Biochemist: The target is an ABM domain-containing protein from a Chloroflexota bacterium, possibly just one domain of it.

Its sequence is: MSKPIIFISHQKIKDGKLDGYVQYYQQVAEMTEANKPGTVAHLAYANEDGTEMSIVHVFPDAESMEKHMRGVDELAKKAFEFMEIVSFEIYGKPSDTVLNQMMQIVGSGVSLSIKPQPIGGYIRFKPG

The starting design, an 87-residue minibinder, is: GKTLQEQADELYKRAIENGDIEALEELVDLLRDRIEEAKEAGDEDAYDNAANVVMNIMVAAKMEVKKDDPEKKKLAKKLLKELKKLQ

Co-folded model of the target and the binder:
Amino acid sequence: MSKPIIFISHQKIKDGKLDGYVQYYQQVAEMTEANKPGTVAHLAYANEDGTEMSIVHVFPDAESMEKHMRGVDELAKKAFEFMEIVSFEIYGKPSDTVLNQMMQIVGSGVSLSIKPQPIGGYIRFKPG
Amino acid sequence: GKTLQEQADELYKRAIENGDIEALEELVDLLRDRIEEAKEAGDEDAYDNAANVVMNIMVAAKMEVKKDDPEKKKLAKKLLKELKKLQ
């Protein structure tokens, strides 16, 4: 039974760092697309004034999320040059290993919302 | 001891910041050897670890190319060309 996970990171962009962060994100996205084939979606959106960014991740299961998160904490730490994390949203249940990894990177000051119990729905990969 | 990521970061810094071609070649050899060893052993975790380090180094090099420092850009492009062969 597939148990998809949605993970959203909400971030505040440091003053004057938008252009640098956009460039950095683009390289990270390109390389994780190549290196993390289990990741269904990796999408970044900024607000209109470019002061906030949210990165939306979709995984088909906890194993795919774990493989994505393995080895990317170095990329996240370098991203802190450009931004700070405000909050995480998680829909679905990641492994305890992944949750611990996320909390070690960002410390105790980040709000976290988890809704782990699936109720239903669908993902359409080939819309028609 | 040092992790593969730590070893790679030290060599990358020497290669790019100091213009050390031998460090660049050592970095490529290190990552190639780890990938080949993991493939030969059928060790999926070791392969994943090495592939993640290659990914992280390539992101750093791509950012160096964007900074447009002529000497560092030339070295970063050479490193990217070699590491792309490992993917």

What is the site like?

Structural biologist: It is mostly helical. The target's Y24, V28, M31 and L75 form a hydrophobic patch bordered by charged residues, including E30, K36, R70 and E74. The binder's third helix lies across it. All structures and binding outcomes here are computed, not measured.

Biochemist: Mutations are all in the binder, and each candidate is compared with the best design so far, the reference. What does K66->L do?

Structural biologist: It is expected to help, and becomes the reference. On helix 3, lysine only grazes the target's Q23 and Q27, whereas leucine rests against both. It probably suits the carbon portions of those glutamines better.

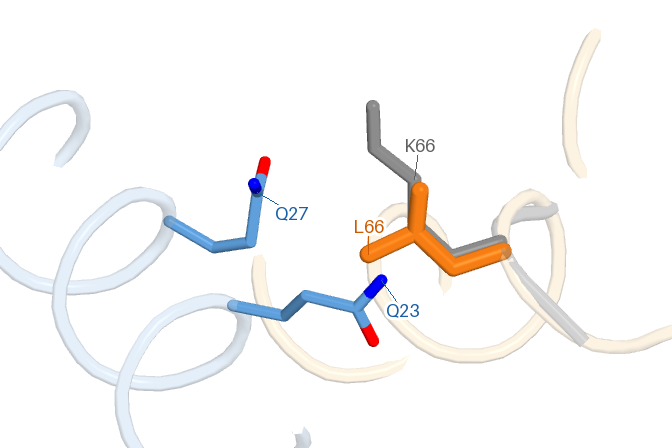
K66->L beside target Q23 and Q27, with the old side chain gray, the new one orange and target residues blue. Here and below, any dashes link polar atoms that lie close in one sampled model; some don't hold up in repeat predictions, and the text doesn't count them.

Biochemist: What about A51->V with M63->F?

Structural biologist: Predicted binding is far weaker, so neither is kept. In helix 3 of the reference, A51 brushes the target's N35 and M63 lies against its Y24. The candidate cannot be placed reliably. Either larger side chain might crowd the interface, but their effects cannot be separated.

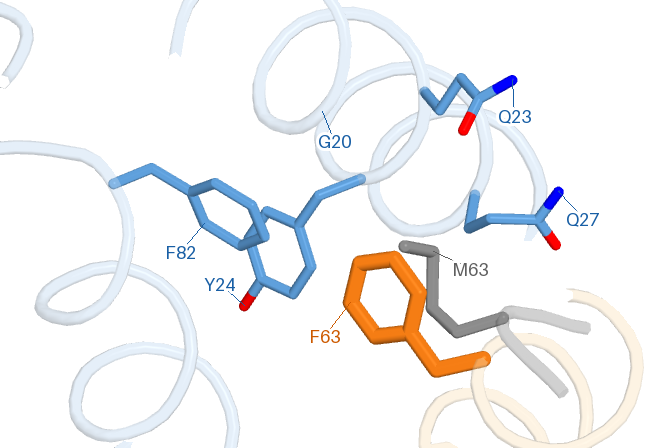
M63->F with target G20, Q23, Y24, Q27 and F82.

Biochemist: And A51->E with N56->T?

Structural biologist: The pair is computed to be unfavorable and is dropped. E51 finds no lasting partner. T56, also on helix 3, touches the target's E74 and L75 but lacks asparagine's hydrogen bond to the G71 backbone. Binder N52 loses its bond to target N35, and binder M55 its contact with target T32. These losses may outweigh a new salt bridge from binder D9 to target K78.

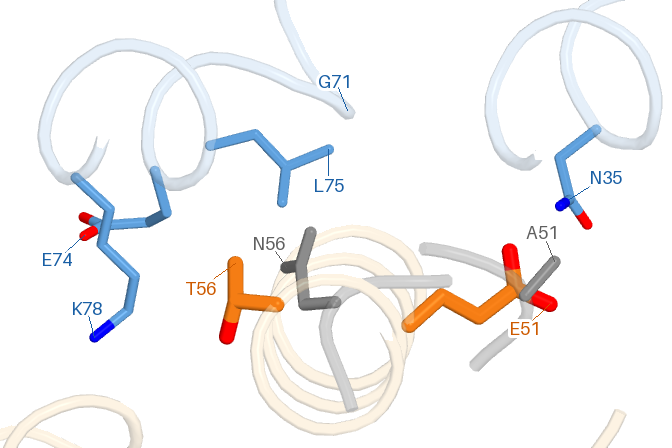
N56->T and A51->E with target N35, G71, E74, L75 and K78.

Biochemist: How does K62->R with Q87->Y fare?

Structural biologist: It is inferior by the score, and the reference stands. On helix 3, arginine retains lysine's salt bridge to target E30 and its packing against Q27 and M31, adding a hydrogen bond to Q27. At the binder's tail, tyrosine meets target M31 and A34 more fully than glutamine does. These contacts don't explain the decline.

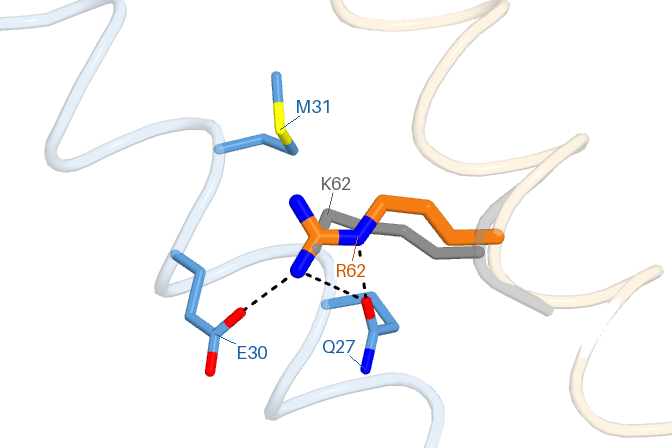
K62->R with target Q27, E30 and M31.

Biochemist: What does K13->D do?

Structural biologist: Predicted binding is essentially unchanged, so K13 stays. Neither side chain at this helix 1 position engages the target steadily, which may be why reversing the charge matters little.

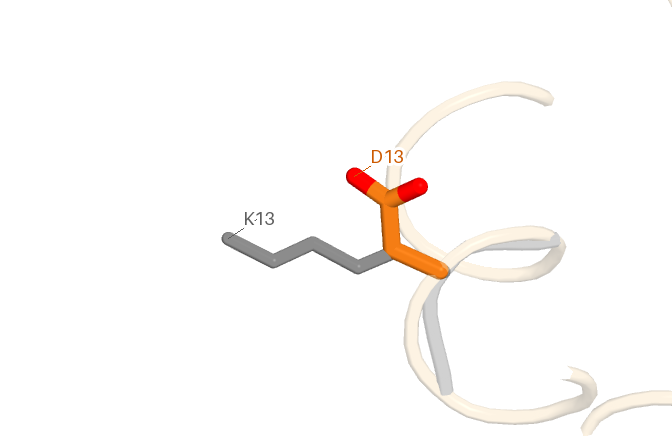
K13->D, with no target residue near enough to show.

Biochemist: And K62->L?

Structural biologist: Predicted affinity is lower, so lysine remains. Leucine lies against the target's Y24, Q27 and M31 but cannot pair with E30. Other contacts shift too: binder M63 reaches target E81 and F82, while binder Q5 leaves target E74. The new packing apparently fails to make up for what is lost.

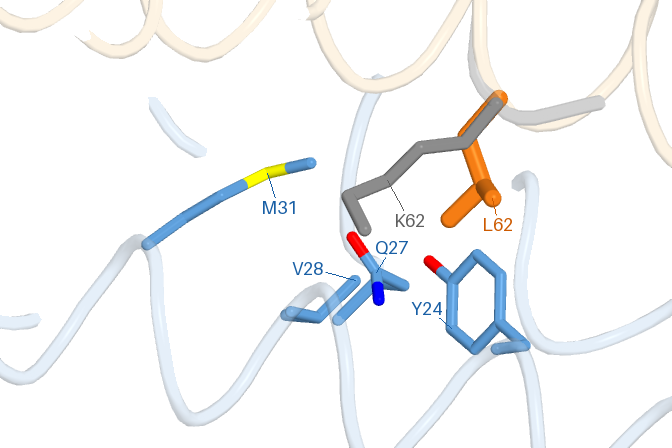
K62->L with target Y24, Q27, V28 and M31, the old binder overlaid on the new pose.

Biochemist: What about K62->Y?

Structural biologist: It is expected to hurt greatly and is discarded. No dependable binding arrangement emerges. Tyrosine removes the charge that pairs with target E30, and its rigid ring may fit poorly where lysine runs along the target's Q27 and M31.

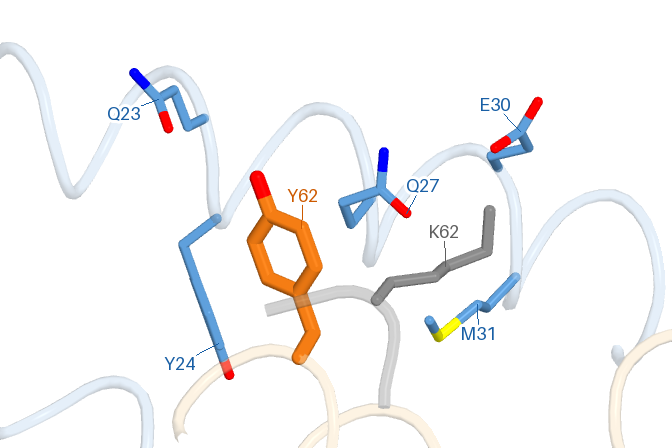
K62->Y with target Q23, Y24, Q27, E30 and M31.

Biochemist: How does V59->I compare?

Structural biologist: Predicted binding is weaker, so valine stays. Both residues reach from helix 3 to the target's Y24, V28, M31 and L75. With isoleucine, binder M55 loses target L75, and target N35 hydrogen-bonds to binder Q87 instead of N52. The extra carbon may disturb an already snug fit.

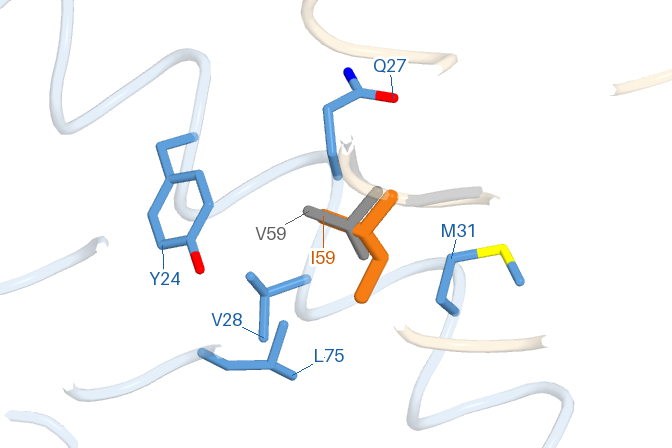
V59->I with target Y24, Q27, V28, M31 and L75.

Biochemist: And Y12->F with E25->K?

Structural biologist: The candidate is about level by the score and is not adopted. These positions, on helices 1 and 2, have no persistent target contact before or after.

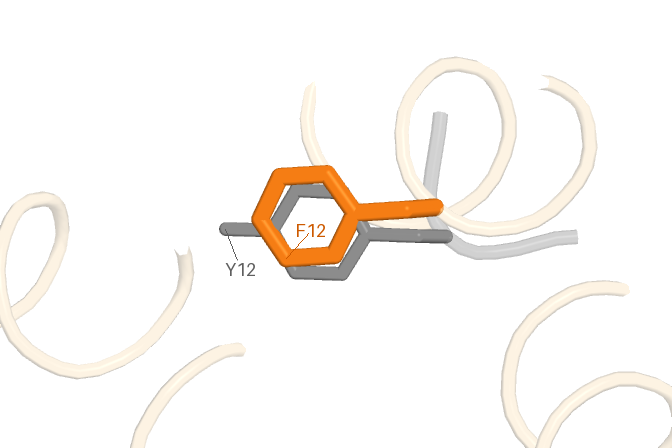
Y12->F, with no target residue within drawing range.

Biochemist: What happens with M55->I?

Structural biologist: It is computed to be strongly unfavorable, and the reference holds. Methionine on helix 3 nestles among the target's M31, T32, N35, K36 and L75. With isoleucine, the binder's placement becomes uncertain. A shorter, branched side chain probably cannot follow that surface as flexible methionine does.

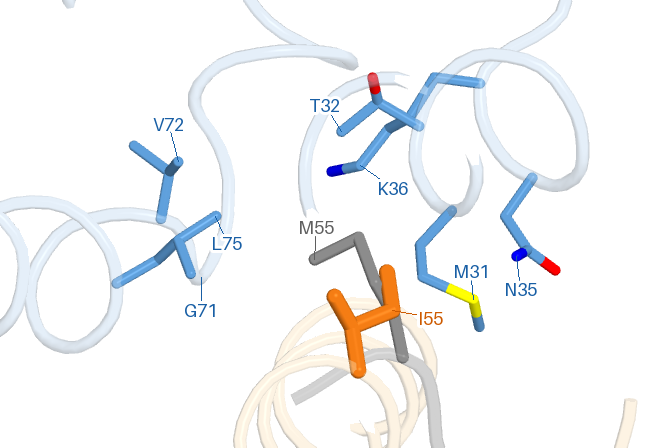
M55->I with target M31, T32, N35, K36 and L75.

Biochemist: What about A38->G with N49->D?

Structural biologist: Predicted affinity is higher, and both mutations enter the reference. N49 on helix 3 has no regular partner, but D49 forms a salt bridge with target R70. That arginine gives up its bridge to binder D48 and gains contact with binder D45. Position 38, on helix 2, stays out of steady contact. The new charge pairing is a plausible cause, though neither mutation is assessed alone.

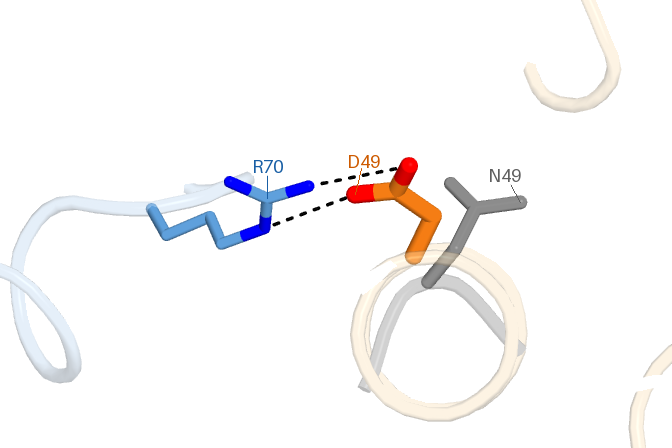
N49->D with target R70.

Biochemist: And N52->D?

Structural biologist: It is expected to hurt, so asparagine stays. From helix 3, N52 hydrogen-bonds to the target's N35, K36 and R70 backbone. Aspartate keeps the N35 bond and forms a salt bridge with K36, but loses the backbone bond, perhaps because it lacks asparagine's donor group. Target R70 also switches from binder D49 back to D48.

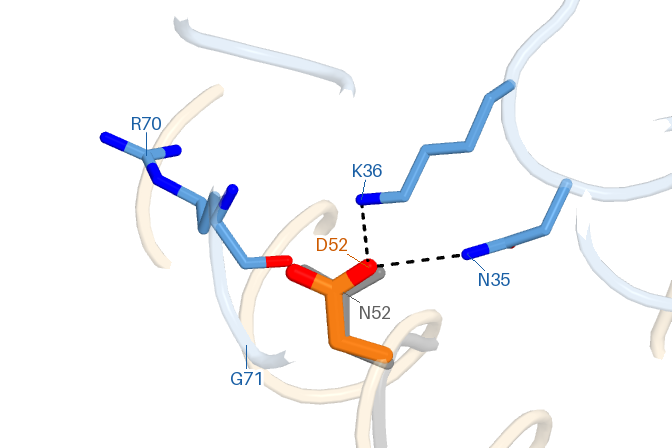
N52->D with target N35, K36, R70 and G71.

Biochemist: How about M55->L with L66->K?

Structural biologist: This candidate is far inferior by the score and is set aside, with no trustworthy placement on the target. It replaces the methionine lying between target M31 and L75, and the leucine against target Q23 and Q27. Lysine at 66 is already the less favored option, so L55 cannot take all the blame.

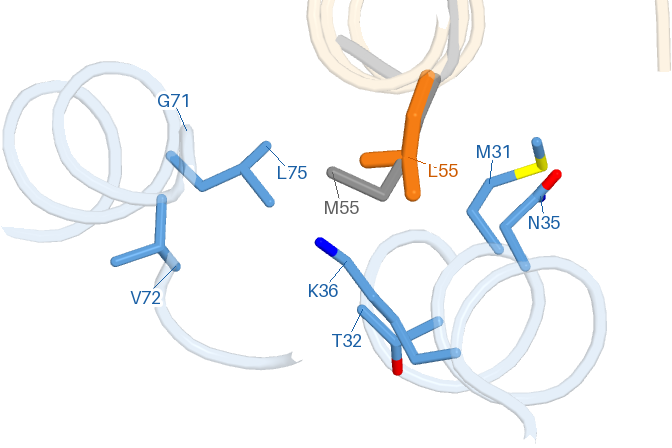
M55->L with target M31, T32, N35, K36 and L75.

Biochemist: What does D9->N do?

Structural biologist: Predicted binding is stronger, making this the reference. D9 on helix 1 holds a negative charge close to the target's negative E74. Asparagine is similar in size but neutral, and hydrogen-bonds to E74, probably turning a repulsion into an attraction.

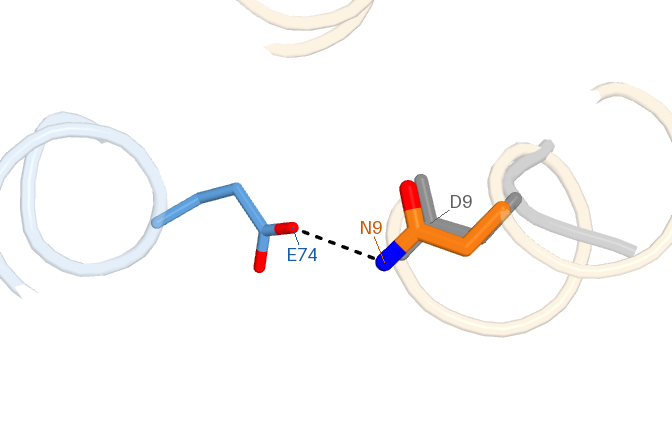
D9->N with target E74.

Biochemist: And K62->M?

Structural biologist: Predicted affinity is much lower, so it is not kept. The complex is too uncertain for its contacts to be read. Methionine is long and flexible like lysine but cannot form the salt bridge to target E30, suggesting that shape alone is insufficient.

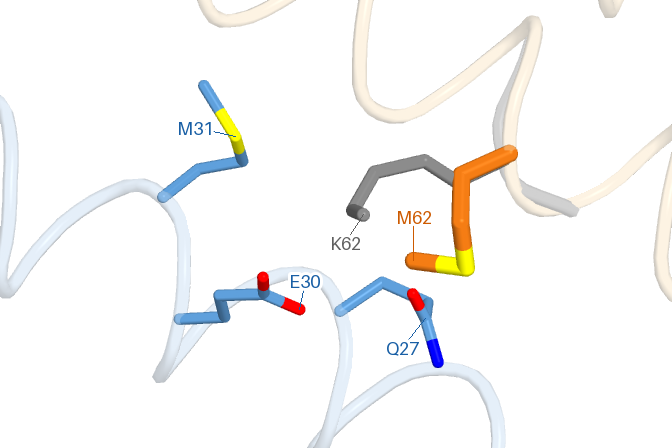
K62->M with target Q27, E30 and M31, the candidate overlaid on the earlier design's pose.

Biochemist: What about E44->Q with D49->S?

Structural biologist: Together they are expected to hurt badly, and neither is carried forward. On helix 3, E44 and D49 form salt bridges with the target's K67 and R70, respectively. Their neutral replacements hold no stable contact, while binder D45 loses target R70 and binder M55 loses target L75. Charge pairing here seems important, though each mutation's share is unknown.

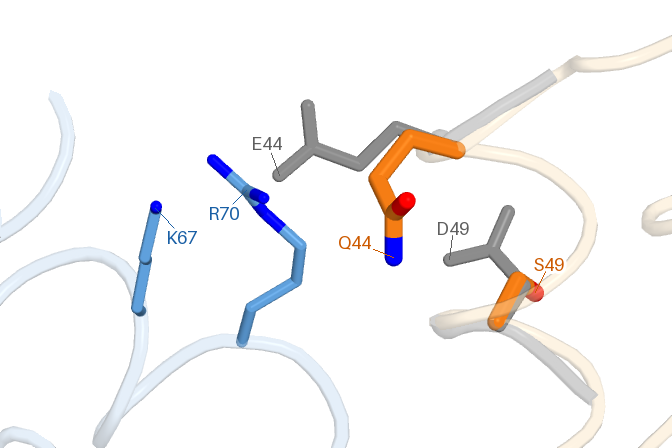
D49->S and E44->Q with target K67 and R70.

Biochemist: Which design comes out best overall?

Structural biologist: The one carrying D9->N, A38->G, N49->D and K66->L. Its predicted binding is far stronger than the starting design's, and its interface is modelled with confidence.

Its sequence is: GKTLQEQANELYKRAIENGDIEALEELVDLLRDRIEEGKEAGDEDAYDDAANVVMNIMVAAKMEVLKDDPEKKKLAKKLLKELKKLQ

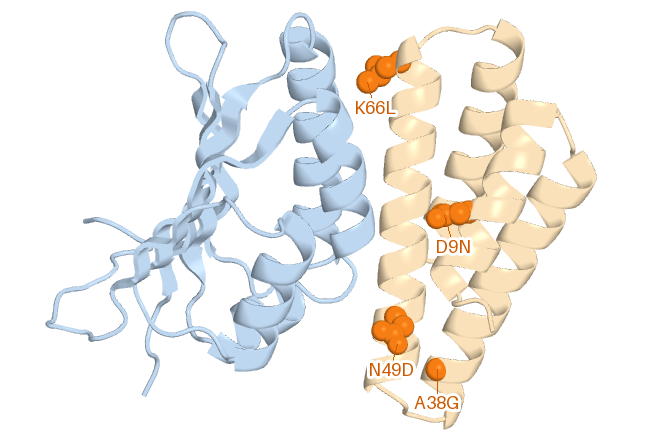
The final complex, with the target pale blue, the binder pale orange and side chains that differ from the start as orange spheres.

Biochemist: So what does this target want from a binder?

Structural biologist: The predictions favor a helix with closely fitted hydrophobic residues: flexible methionine at 55 and compact valine at 59 over the target's M31 and L75, and leucine at 66 against its Q23 and Q27. Binder M58 and M63 extend that surface, though neither is varied alone.

Around this core, they favor matched polar groups. Binder N52 and N56 hydrogen-bond to the target's loop backbone, acids at 44, 45, 48 and 49 face its K67 and R70, neutral N9 meets its E74, and K62 pairs with its E30. Lysine's charge and shape may both matter, since even the candidate with arginine falls short, albeit alongside another mutation.

They disfavor isoleucine at 55 or 59, uncharged replacements at 62, an acid at 9, the loss of those backbone hydrogen bonds, and neutralizing the acids opposite the target's K67 and R70.